# Reading a Nanobody Interface on a DUF1858 Domain, One Change at a Time

The target is a DUF1858 domain-containing protein from Aquificaceae.

Target sequence: MAAVMRFSEDMPLTTLLEIAPECEEILMNYGLKKIKEDGVYEIVVPRLTIKGFITLMNLKEEQKEELVSKLEEIYNKKLSGG

Starting nanobody, numbered sequentially from its first residue: QVQLQESGGGLVQAGGSLRLSCAASGSTDSINMMGWYRQAPGKEREFVAGIIWDGTTFYADSVKGRFTISRDNDTVYLQMNSLKPEDTAVYYCAALARAPGTPYELKTYWGQGTQVTVSS

This is the structural model for those sequences.
């Protein structure tokens, strides 16, 4: 079986979204919507990790934990085949 | 509130260089990203370059390799080299910052703009 990246805050957003596209809706609710409205989604997103997104949005610890938990749940379902 | 003051615009011949500065003041702790947009007559405002606090930089394809964004505390700079007539525009400093009262809402603050004119 080919090696598959484990979930990590250091994971590129593009990798996360390639494997688990449903995560985009979650990210929109945590600030990605404004990035898209400002017309810079395709410039900004390819350069961010999950940690970079958290830093950009300056999420408080509770918000960070909430976001990471939601993303990880979706991502792990994709890895387990369902 | 965030206030932004641009400087450094002017008239330059094609192939020349200019350096823009943008000083932020006010509630600067709320700023998530700073950068530059530009608007030419009759065109929509377009992103040029941006920088976040961890040092990550972003560039529009049209300026990569020619423009460099950097930050020193609450001031960002845009070094513009190899300027082309197509770079003629009003350049606006922008700061993306947290909106008062909600942790998920962001607001973009704009400077007054500085004119850059590149003659052939």
């Amino acid at each position: 079986m080919a090696a598959v990246m484990r979930f990590s805050e250091d994971m590129p957003l593009t990798t996360l979204l390639e494997i688990a596209p449903e995560c985009e809706e979650i990210l929109m609710n945590y600030g990605l919507k404004k990035i898209k409205e400002d017309g810079v989604y395709e410039i900004v997103v390819p350069r961010l990790t999950i940690k970079g997104f958290i830093t950009l949005m300056n999420l408080k610890e509770e918000q960070k934990e909430e976001l990471v938990s939601k993303l990880e749940e979706i991502y792990n379902k994709k890895l387990s085949g369902g | 509130q965030v206030q932004l003051q641009e400087s450094g615009g002017g008239l330059v011949q094609a192939g020349g260089s200019l350096r823009l500065s943008c000083a932020a003041s006010g509630s600067t702790d709320s700023i998530n990203m700073m950068g530059w947009y530009r608007q030419a007559p009759g065109k929509e405002r377009e992103f040029v370059a941006g920088i976040i606090w961890d040092g990550t930089t972003f560039y529009a394809d049209s300026v990569k390799g020619r423009f460099t964004i950097s930050r020193d505390n609450d001031t960002v700079y845009l070094q513009m080299n190899s300027l082309k007539p197509e770079d003629t525009a009003v350049y606006y400093c922008a700061a993306l910052a947290r909106a008062p009262g909600t942790p998920y809402e962001l607001k973009t603050y704009w400077g007054q703009g500085t004119q850059v004119t590149v003659s052939s």

All structures and binding outcomes below were computed rather than measured, and any of them could be wrong.

## Residue 108 and the loops around it

Round 1 made one change in CDR3, T108S. When it was introduced into the parent sequence, binding to the target was predicted to be weakened. The binder's T108 had hydrogen-bonded to D38 of the target. With S108, the model no longer settled on a confident placement, so the fate of that bond is unclear. Serine keeps the hydroxyl but lacks threonine's methyl group, and losing that small apolar surface may have cost something. The parent sequence kept T108.

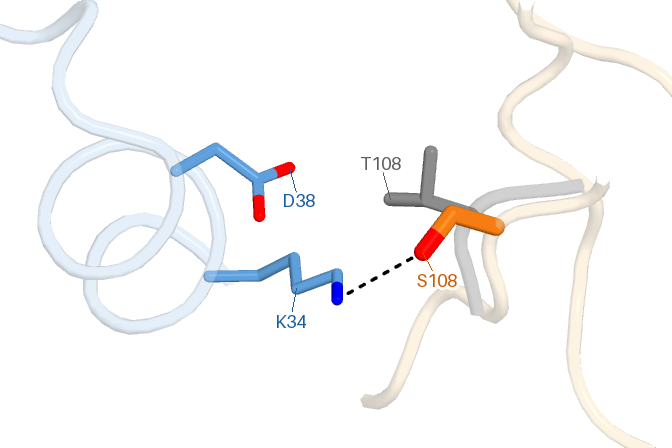
Close-up of T108S, with the old side chain in gray, the new one in orange and the target's K34 and D38 in blue. Only one of the repeated predictions is pictured each time, with dashes for its possible hydrogen bonds; a bond that most other predictions lack is treated as absent in the text.

Round 2 paired N32K in CDR1 with Y59H in CDR2. With both in place, the target was predicted to be engaged far worse than by the parent sequence. The binder's N32 had packed against the target's L56 and hydrogen-bonded to its backbone, while Y59 sat only loosely near I43. Neither new side chain could be placed with confidence. A long, charged lysine is plausibly a poor replacement for a compact asparagine beside a leucine, but the two changes were not separated. Neither was kept.

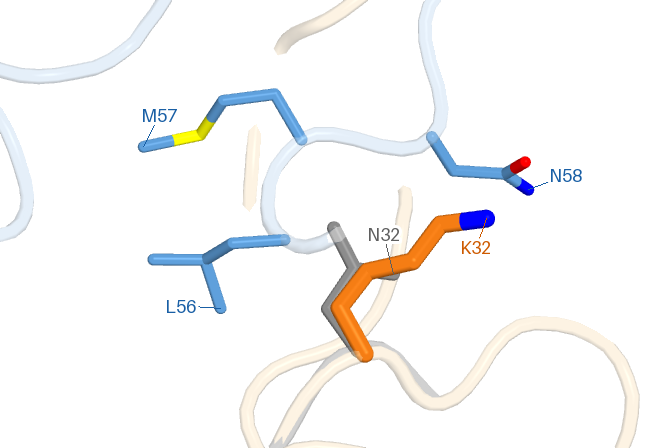
Close-up of N32K, laid onto the earlier design's pose, with the target's L56, M57 and N58.

Round 3 paired W53R in CDR2 with T108S in CDR3. Following these changes, predicted binding to the target was greatly enhanced. W53 had made no lasting contact with the target, whereas R53 packed against N58. At 108, the hydrogen bond moved from the target's D38 to its K34. T108S alone had been predicted to weaken binding, so the gain probably depended on W53R, either by itself or in combination; W53R was not tried alone. Both changes were carried forward into the parent sequence.

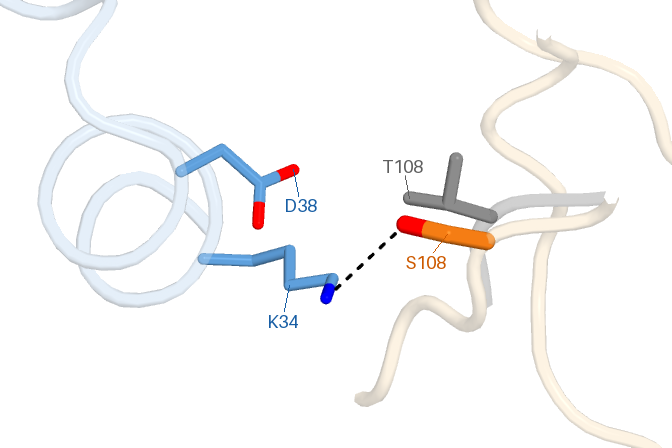
Close-up of T108S, with the target's K34 and D38.

## CDR2 and CDR1 near R47 and L56

Round 4 changed two CDR2 residues, I52F and T56V. When they were introduced into the parent sequence, binding to the target was predicted to be severely weakened. The binder's I52 had packed on the target's L56, and T56 had lain close to R47 without much contact. No reliable placement emerged for the new pair. Phenylalanine is bulkier than isoleucine and may not have fitted the same space, though the pair leaves the blame unassigned. The parent sequence kept I52 and T56.

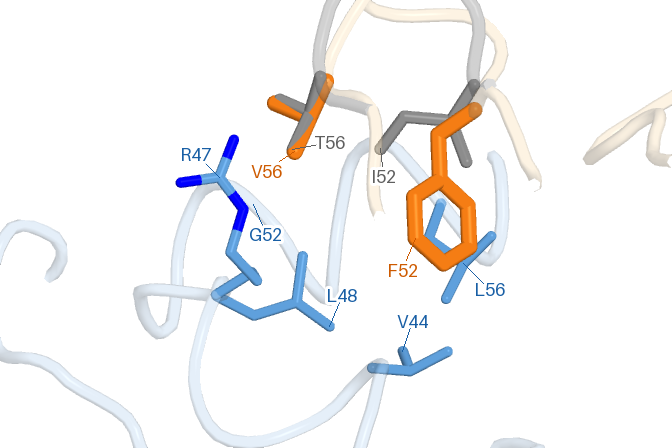
Close-up of I52F and T56V, laid onto the earlier design's pose, with the target's V44, R47, L48, G52 and L56.

Round 5 made a single CDR1 change, N32T. With it in place, the target was predicted to be engaged about as well as by the parent sequence. The contacts agree: like N32, T32 packed on the target's L56 and hydrogen-bonded to its backbone. Both side chains are small and polar, which probably explains why one could stand in for the other. N32 stayed in the parent sequence.

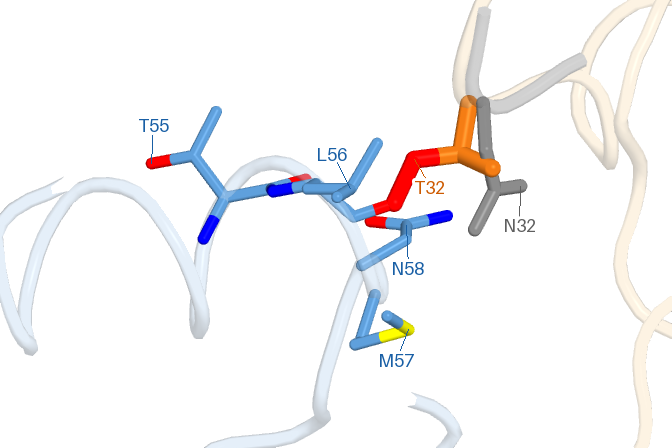
Close-up of N32T, with the target's T55, L56, M57 and N58.

Round 6 made a single CDR2 change, T56S. Following it, predicted binding to the target was sharply reduced. T56 had made slight contact with the target's R47, and S56 held no lasting contact at all. Elsewhere, the binder's S108 gained a hydrogen bond to D38. The missing methyl group may have mattered, but so small a change in contacts does not account for so large a predicted loss. T56 was retained.

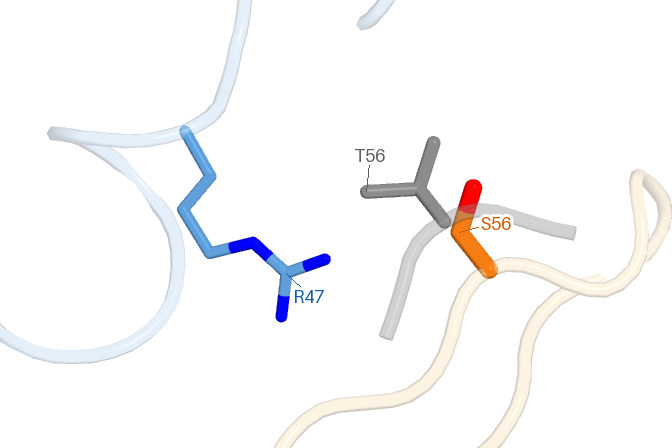
Close-up of T56S, with the target's R47.

## The center of the site, from CDR1 to CDR3

Round 7 made one CDR3 change, R98G. When it was introduced into the parent sequence, binding to the target was predicted to be improved. This is a surprise on contacts alone, because the side chain of R98 had hydrogen-bonded to the backbone of the target's N58 and G98 made no steady contact. The listed contacts do not explain the gain. R98G joined the parent sequence.

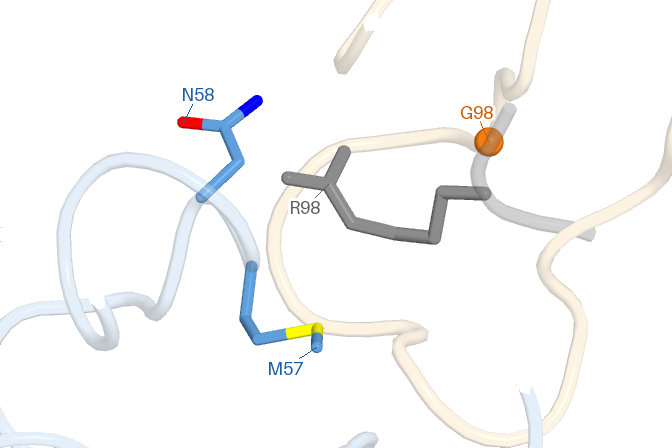
Close-up of R98G, with the target's M57 and N58.

Round 8 made one CDR1 change, M33K. With it in place, the target was predicted to be engaged far worse than by the parent sequence. The binder's M33 had lain near two apolar target residues, V44 and L56. K33 had no dependable placement. The likely reason is that a positive charge is poorly served by such greasy surroundings. M33 stayed.

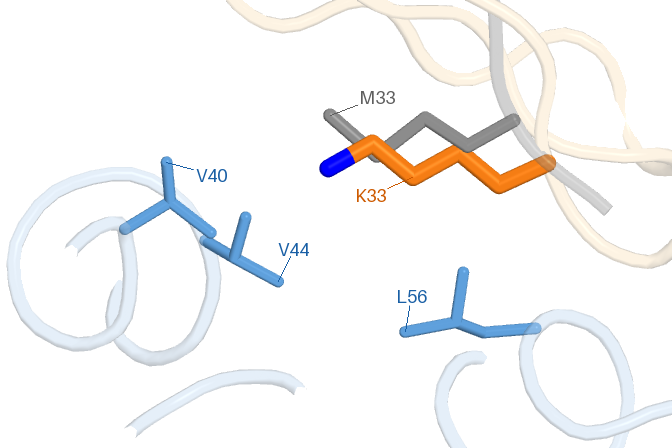
Close-up of M33K, with the target's V40, V44 and L56.

Round 9 made one CDR3 change, L96K. Following it, predicted binding to the target was drastically reduced. The binder's L96 had packed against the target's K34. K96 turned to D38 instead, packing on it and forming a salt bridge. That new attraction evidently did not make up for the change in the model, perhaps because it placed a second positive charge close to K34. L96 was retained.

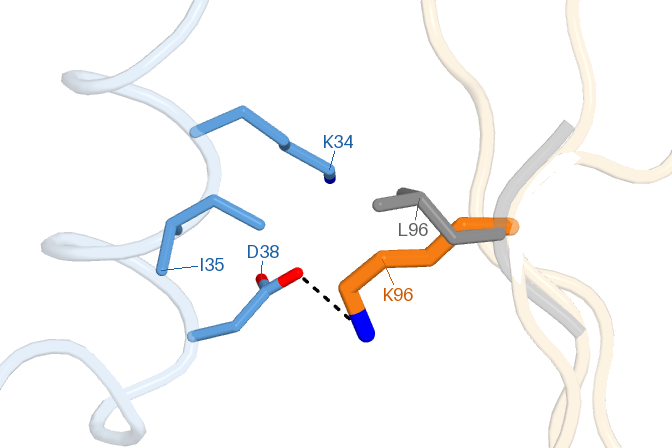
Close-up of L96K, with the target's K34, I35 and D38.

Round 10 paired Y59M in CDR2 with G101L in CDR3. When they were introduced into the parent sequence, predicted binding to the target was left essentially unchanged. Residue 59 stayed loosely near the target's I43. G101 had used its backbone to hydrogen-bond with the backbone of N58 and with Q63; L101 kept only a slight contact with Q63, while the binder's P103 newly packed on N58. That packing may have offset the lost bonds, but the pair could also hide opposing effects. Neither change was adopted.

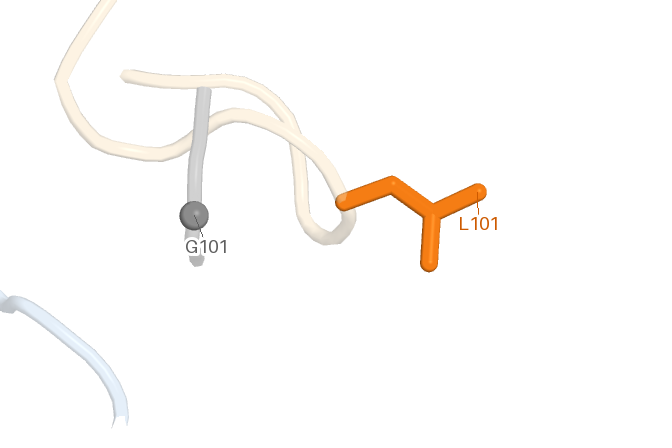
Close-up of G101L, with the old binder laid onto the new pose and no target residue close enough to be drawn.

Round 11 made one CDR3 change, S108Q. With it in place, the target was predicted to be engaged worse than by the parent sequence. The binder's S108 had hydrogen-bonded to K34, and the longer Q108 bonded to D38 instead. N32 also gained a hydrogen bond to the backbone of the target's M57. Glutamine's extra length may suit this spot poorly, since the new polar contacts brought no predicted benefit. S108 stayed.

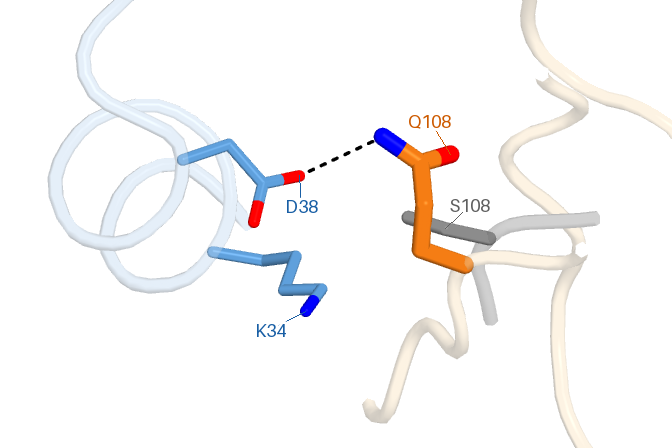
Close-up of S108Q, with the target's K34 and D38.

Round 12 made one CDR3 change, Y104P. Following it, predicted binding to the target was practically unaltered. Y104 had only brushed the target's N29 and Y30, whereas P104 packed on Y30 and G31. Nearby, the binder's P100 packed on K60 and T102 on Y30. Proline is smaller than tyrosine but still offers apolar surface, which may be enough here. The parent sequence kept Y104.

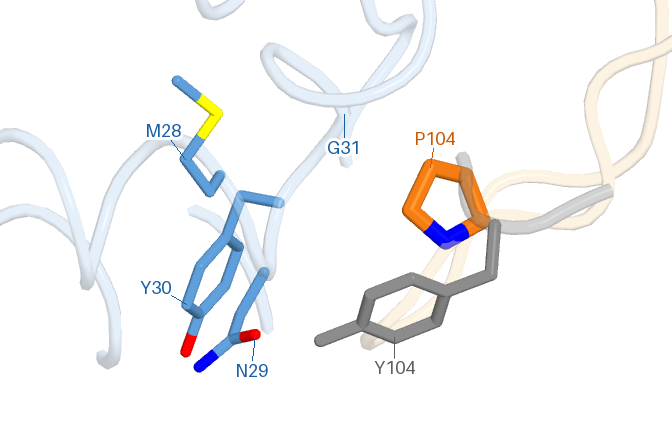
Close-up of Y104P, with the target's M28, N29, Y30 and G31.

Round 13 made one CDR3 change, S108E. When it was introduced into the parent sequence, binding to the target was predicted to be greatly weakened. The hydrogen bond from S108 to K34 gave way to an uncertain placement for E108. A negative charge might have been expected to suit the target's lysine, but D38 is also close by, and repulsion from it is a plausible cause. S108 was retained.

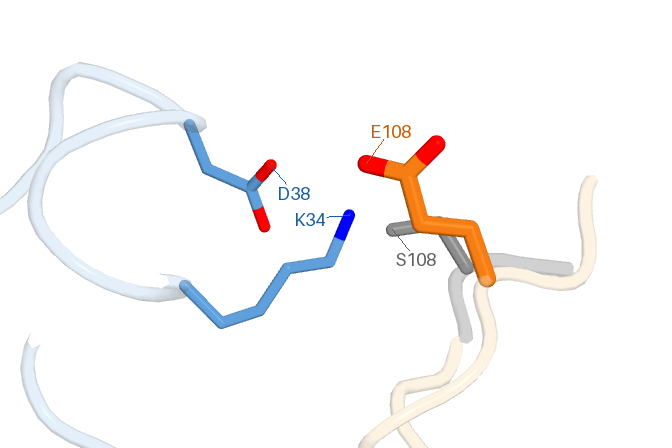
Close-up of S108E, laid onto the earlier design's pose, with the target's K34 and D38.

## CDR1 and CDR2 along R47, T55 and N58

Round 14 made one CDR2 change, T56I. With it in place, the target was predicted to be engaged about as well as by the parent sequence. Both the binder's T56 and its replacement I56 packed on the target's R47. Isoleucine gives up the hydroxyl but keeps apolar surface, which suggests that the surface matters more here. T56 remained in the parent sequence.

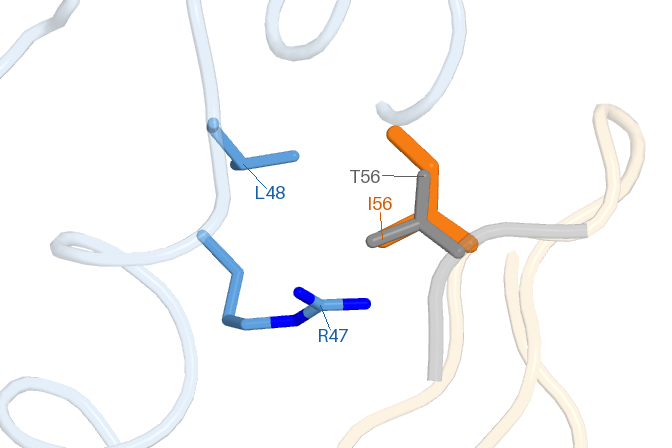
Close-up of T56I, with the target's R47 and L48.

Round 15 made one CDR1 change, N32G. Following it, predicted binding to the target was enhanced. N32 had packed on L56 and hydrogen-bonded to its backbone; G32 only skimmed T55, L56 and N58. In exchange, the backbones of the binder's D29 and S30 each hydrogen-bonded to N58, and M33 packed on L56. Removing the side chain may have let the rest of CDR1 settle closer. N32G was carried forward.

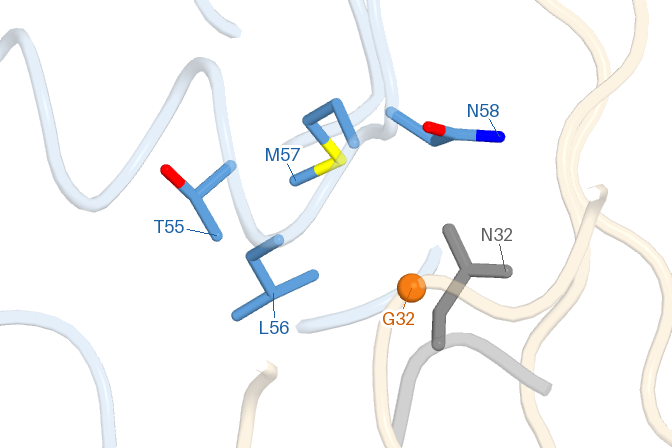
Close-up of N32G, with the target's T55, L56, M57 and N58.

Round 16 paired G32N in CDR1 with A99L in CDR3. When they were introduced into the parent sequence, binding to the target was predicted to be weakened. N32 hydrogen-bonded to the backbones of the target's L56 and M57, but the backbone bonds from D29 and S30 to N58 disappeared, as did the packing of the binder's I52 on T55. Neither A99 nor L99 held a steady contact. The lost CDR1 bonds may explain the drop, though A99L could have contributed. The parent sequence kept G32 and A99.

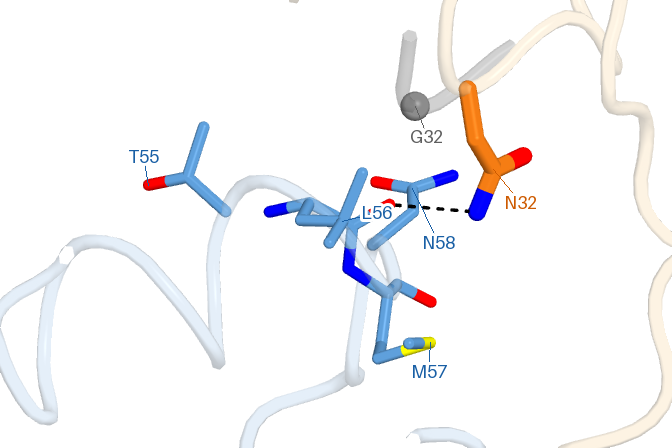
Close-up of G32N, with the target's T55, L56, M57 and N58.

Round 17 paired D54Y in CDR2 with G101S in CDR3. With both in place, the target was predicted to be engaged worse than by the parent sequence. Residue 54 packed on the target's T55 before and after, and residue 101 had no steady contact either way. Elsewhere, the backbone of G98 gained a hydrogen bond to N58 and Y104 packed on G31, but D29 lost its backbone bond to N58 and L96 its packing on K34. Those losses may have outweighed the gains; neither change can be singled out. Both were dropped.

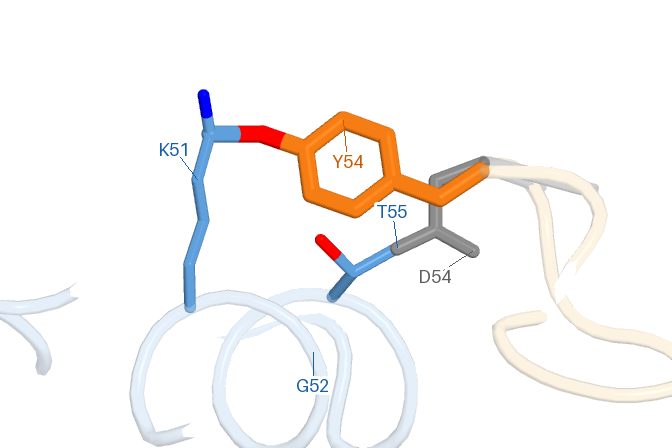
Close-up of D54Y, with the target's K51, G52 and T55.

Round 18 paired G32N in CDR1 with S108T in CDR3. Following these changes, predicted binding to the target was reduced. The binder shifted on the target. N32 regained its packing on L56 and its bond to that residue's backbone, and T108 bonded to D38 rather than K34. G101 gained backbone bonds to N58 and Q63, and P103 packed on Y30. Against this, D29 and S30 lost their backbone bonds to N58, and M33 its packing on L56. The shift affects too much to assign a single cause. Neither change was kept.

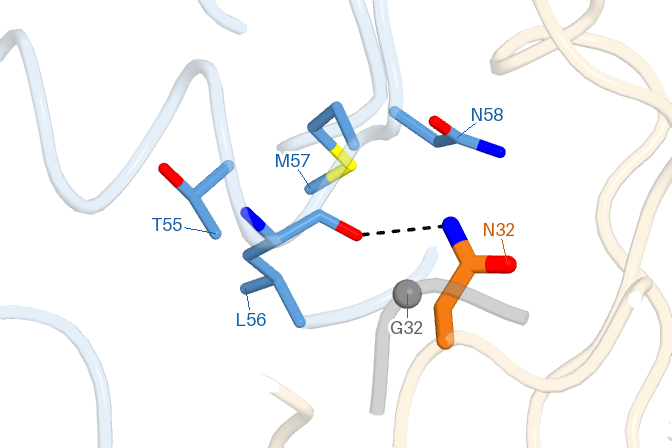
Close-up of G32N, with the target's T55, L56, M57 and N58.

Round 19 paired D29G in CDR1 with P100Q in CDR3. When they were introduced into the parent sequence, predicted binding to the target was left about the same. G29 still hydrogen-bonded to N58, as expected for a bond made by the binder's backbone rather than its side chain. P100 had no steady contact, and Q100 came only loosely near K60. Neither change was adopted.

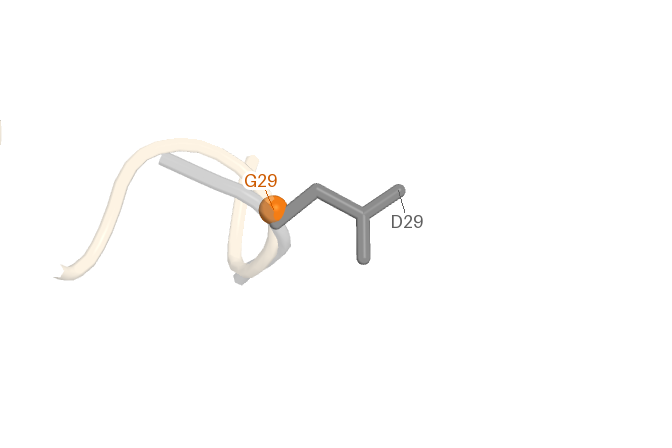
Close-up of D29G, with no target residue close enough to be drawn.

The best design overall was therefore the one reached in round 15, carrying W53R, T108S, R98G and N32G. It was predicted to bind far better than the starting nanobody.

Final nanobody sequence: QVQLQESGGGLVQAGGSLRLSCAASGSTDSIGMMGWYRQAPGKEREFVAGIIRDGTTFYADSVKGRFTISRDNDTVYLQMNSLKPEDTAVYYCAALAGAPGTPYELKSYWGQGTQVTVSS

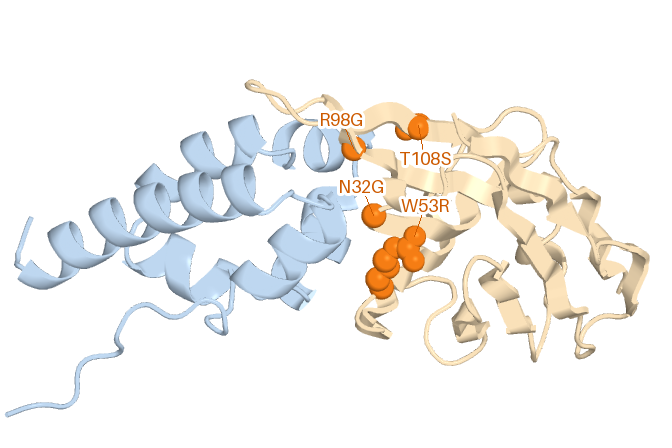
The whole final complex, with the target in pale blue, the binder in pale orange and the side chains that differ from the start as orange spheres.

## What this target wants from a binder

The predictions favor an apolar core. In the binder, M33 and I52 meet the target's L56, F47 and F58 cover V40, I43 and V44, and L96 and L106 lie against K34. Lysine at 33 or 96 was predicted to be very harmful, even when it found a salt bridge. Phenylalanine at 52 is doubtful, having failed only alongside T56V. Residues 47, 58 and 106 were never varied, so their importance is inferred from contacts alone.

At 56, beside the target's R47, threonine or isoleucine is favored over serine. Valine remains unresolved because it was tried only with I52F.

At 32, glycine is favored, apparently because it lets the CDR1 backbone reach N58. Asparagine returned only in pairs, both predicted to be worse, and lysine also failed in a pair.

At 108, a small hydroxyl side chain is favored near K34 and D38, with glutamine and especially glutamate best avoided. The choice between serine and threonine seems to depend on the rest of the sequence. Arginine at 53 looks useful together with S108, and glycine at 98 is favored over arginine for reasons the contacts do not show.

Position 104 appears tolerant, accepting tyrosine or proline. The general lesson is that a new hydrogen bond or salt bridge did not guarantee better predicted binding; keeping the apolar core and the CDR1 backbone in place appeared to matter more.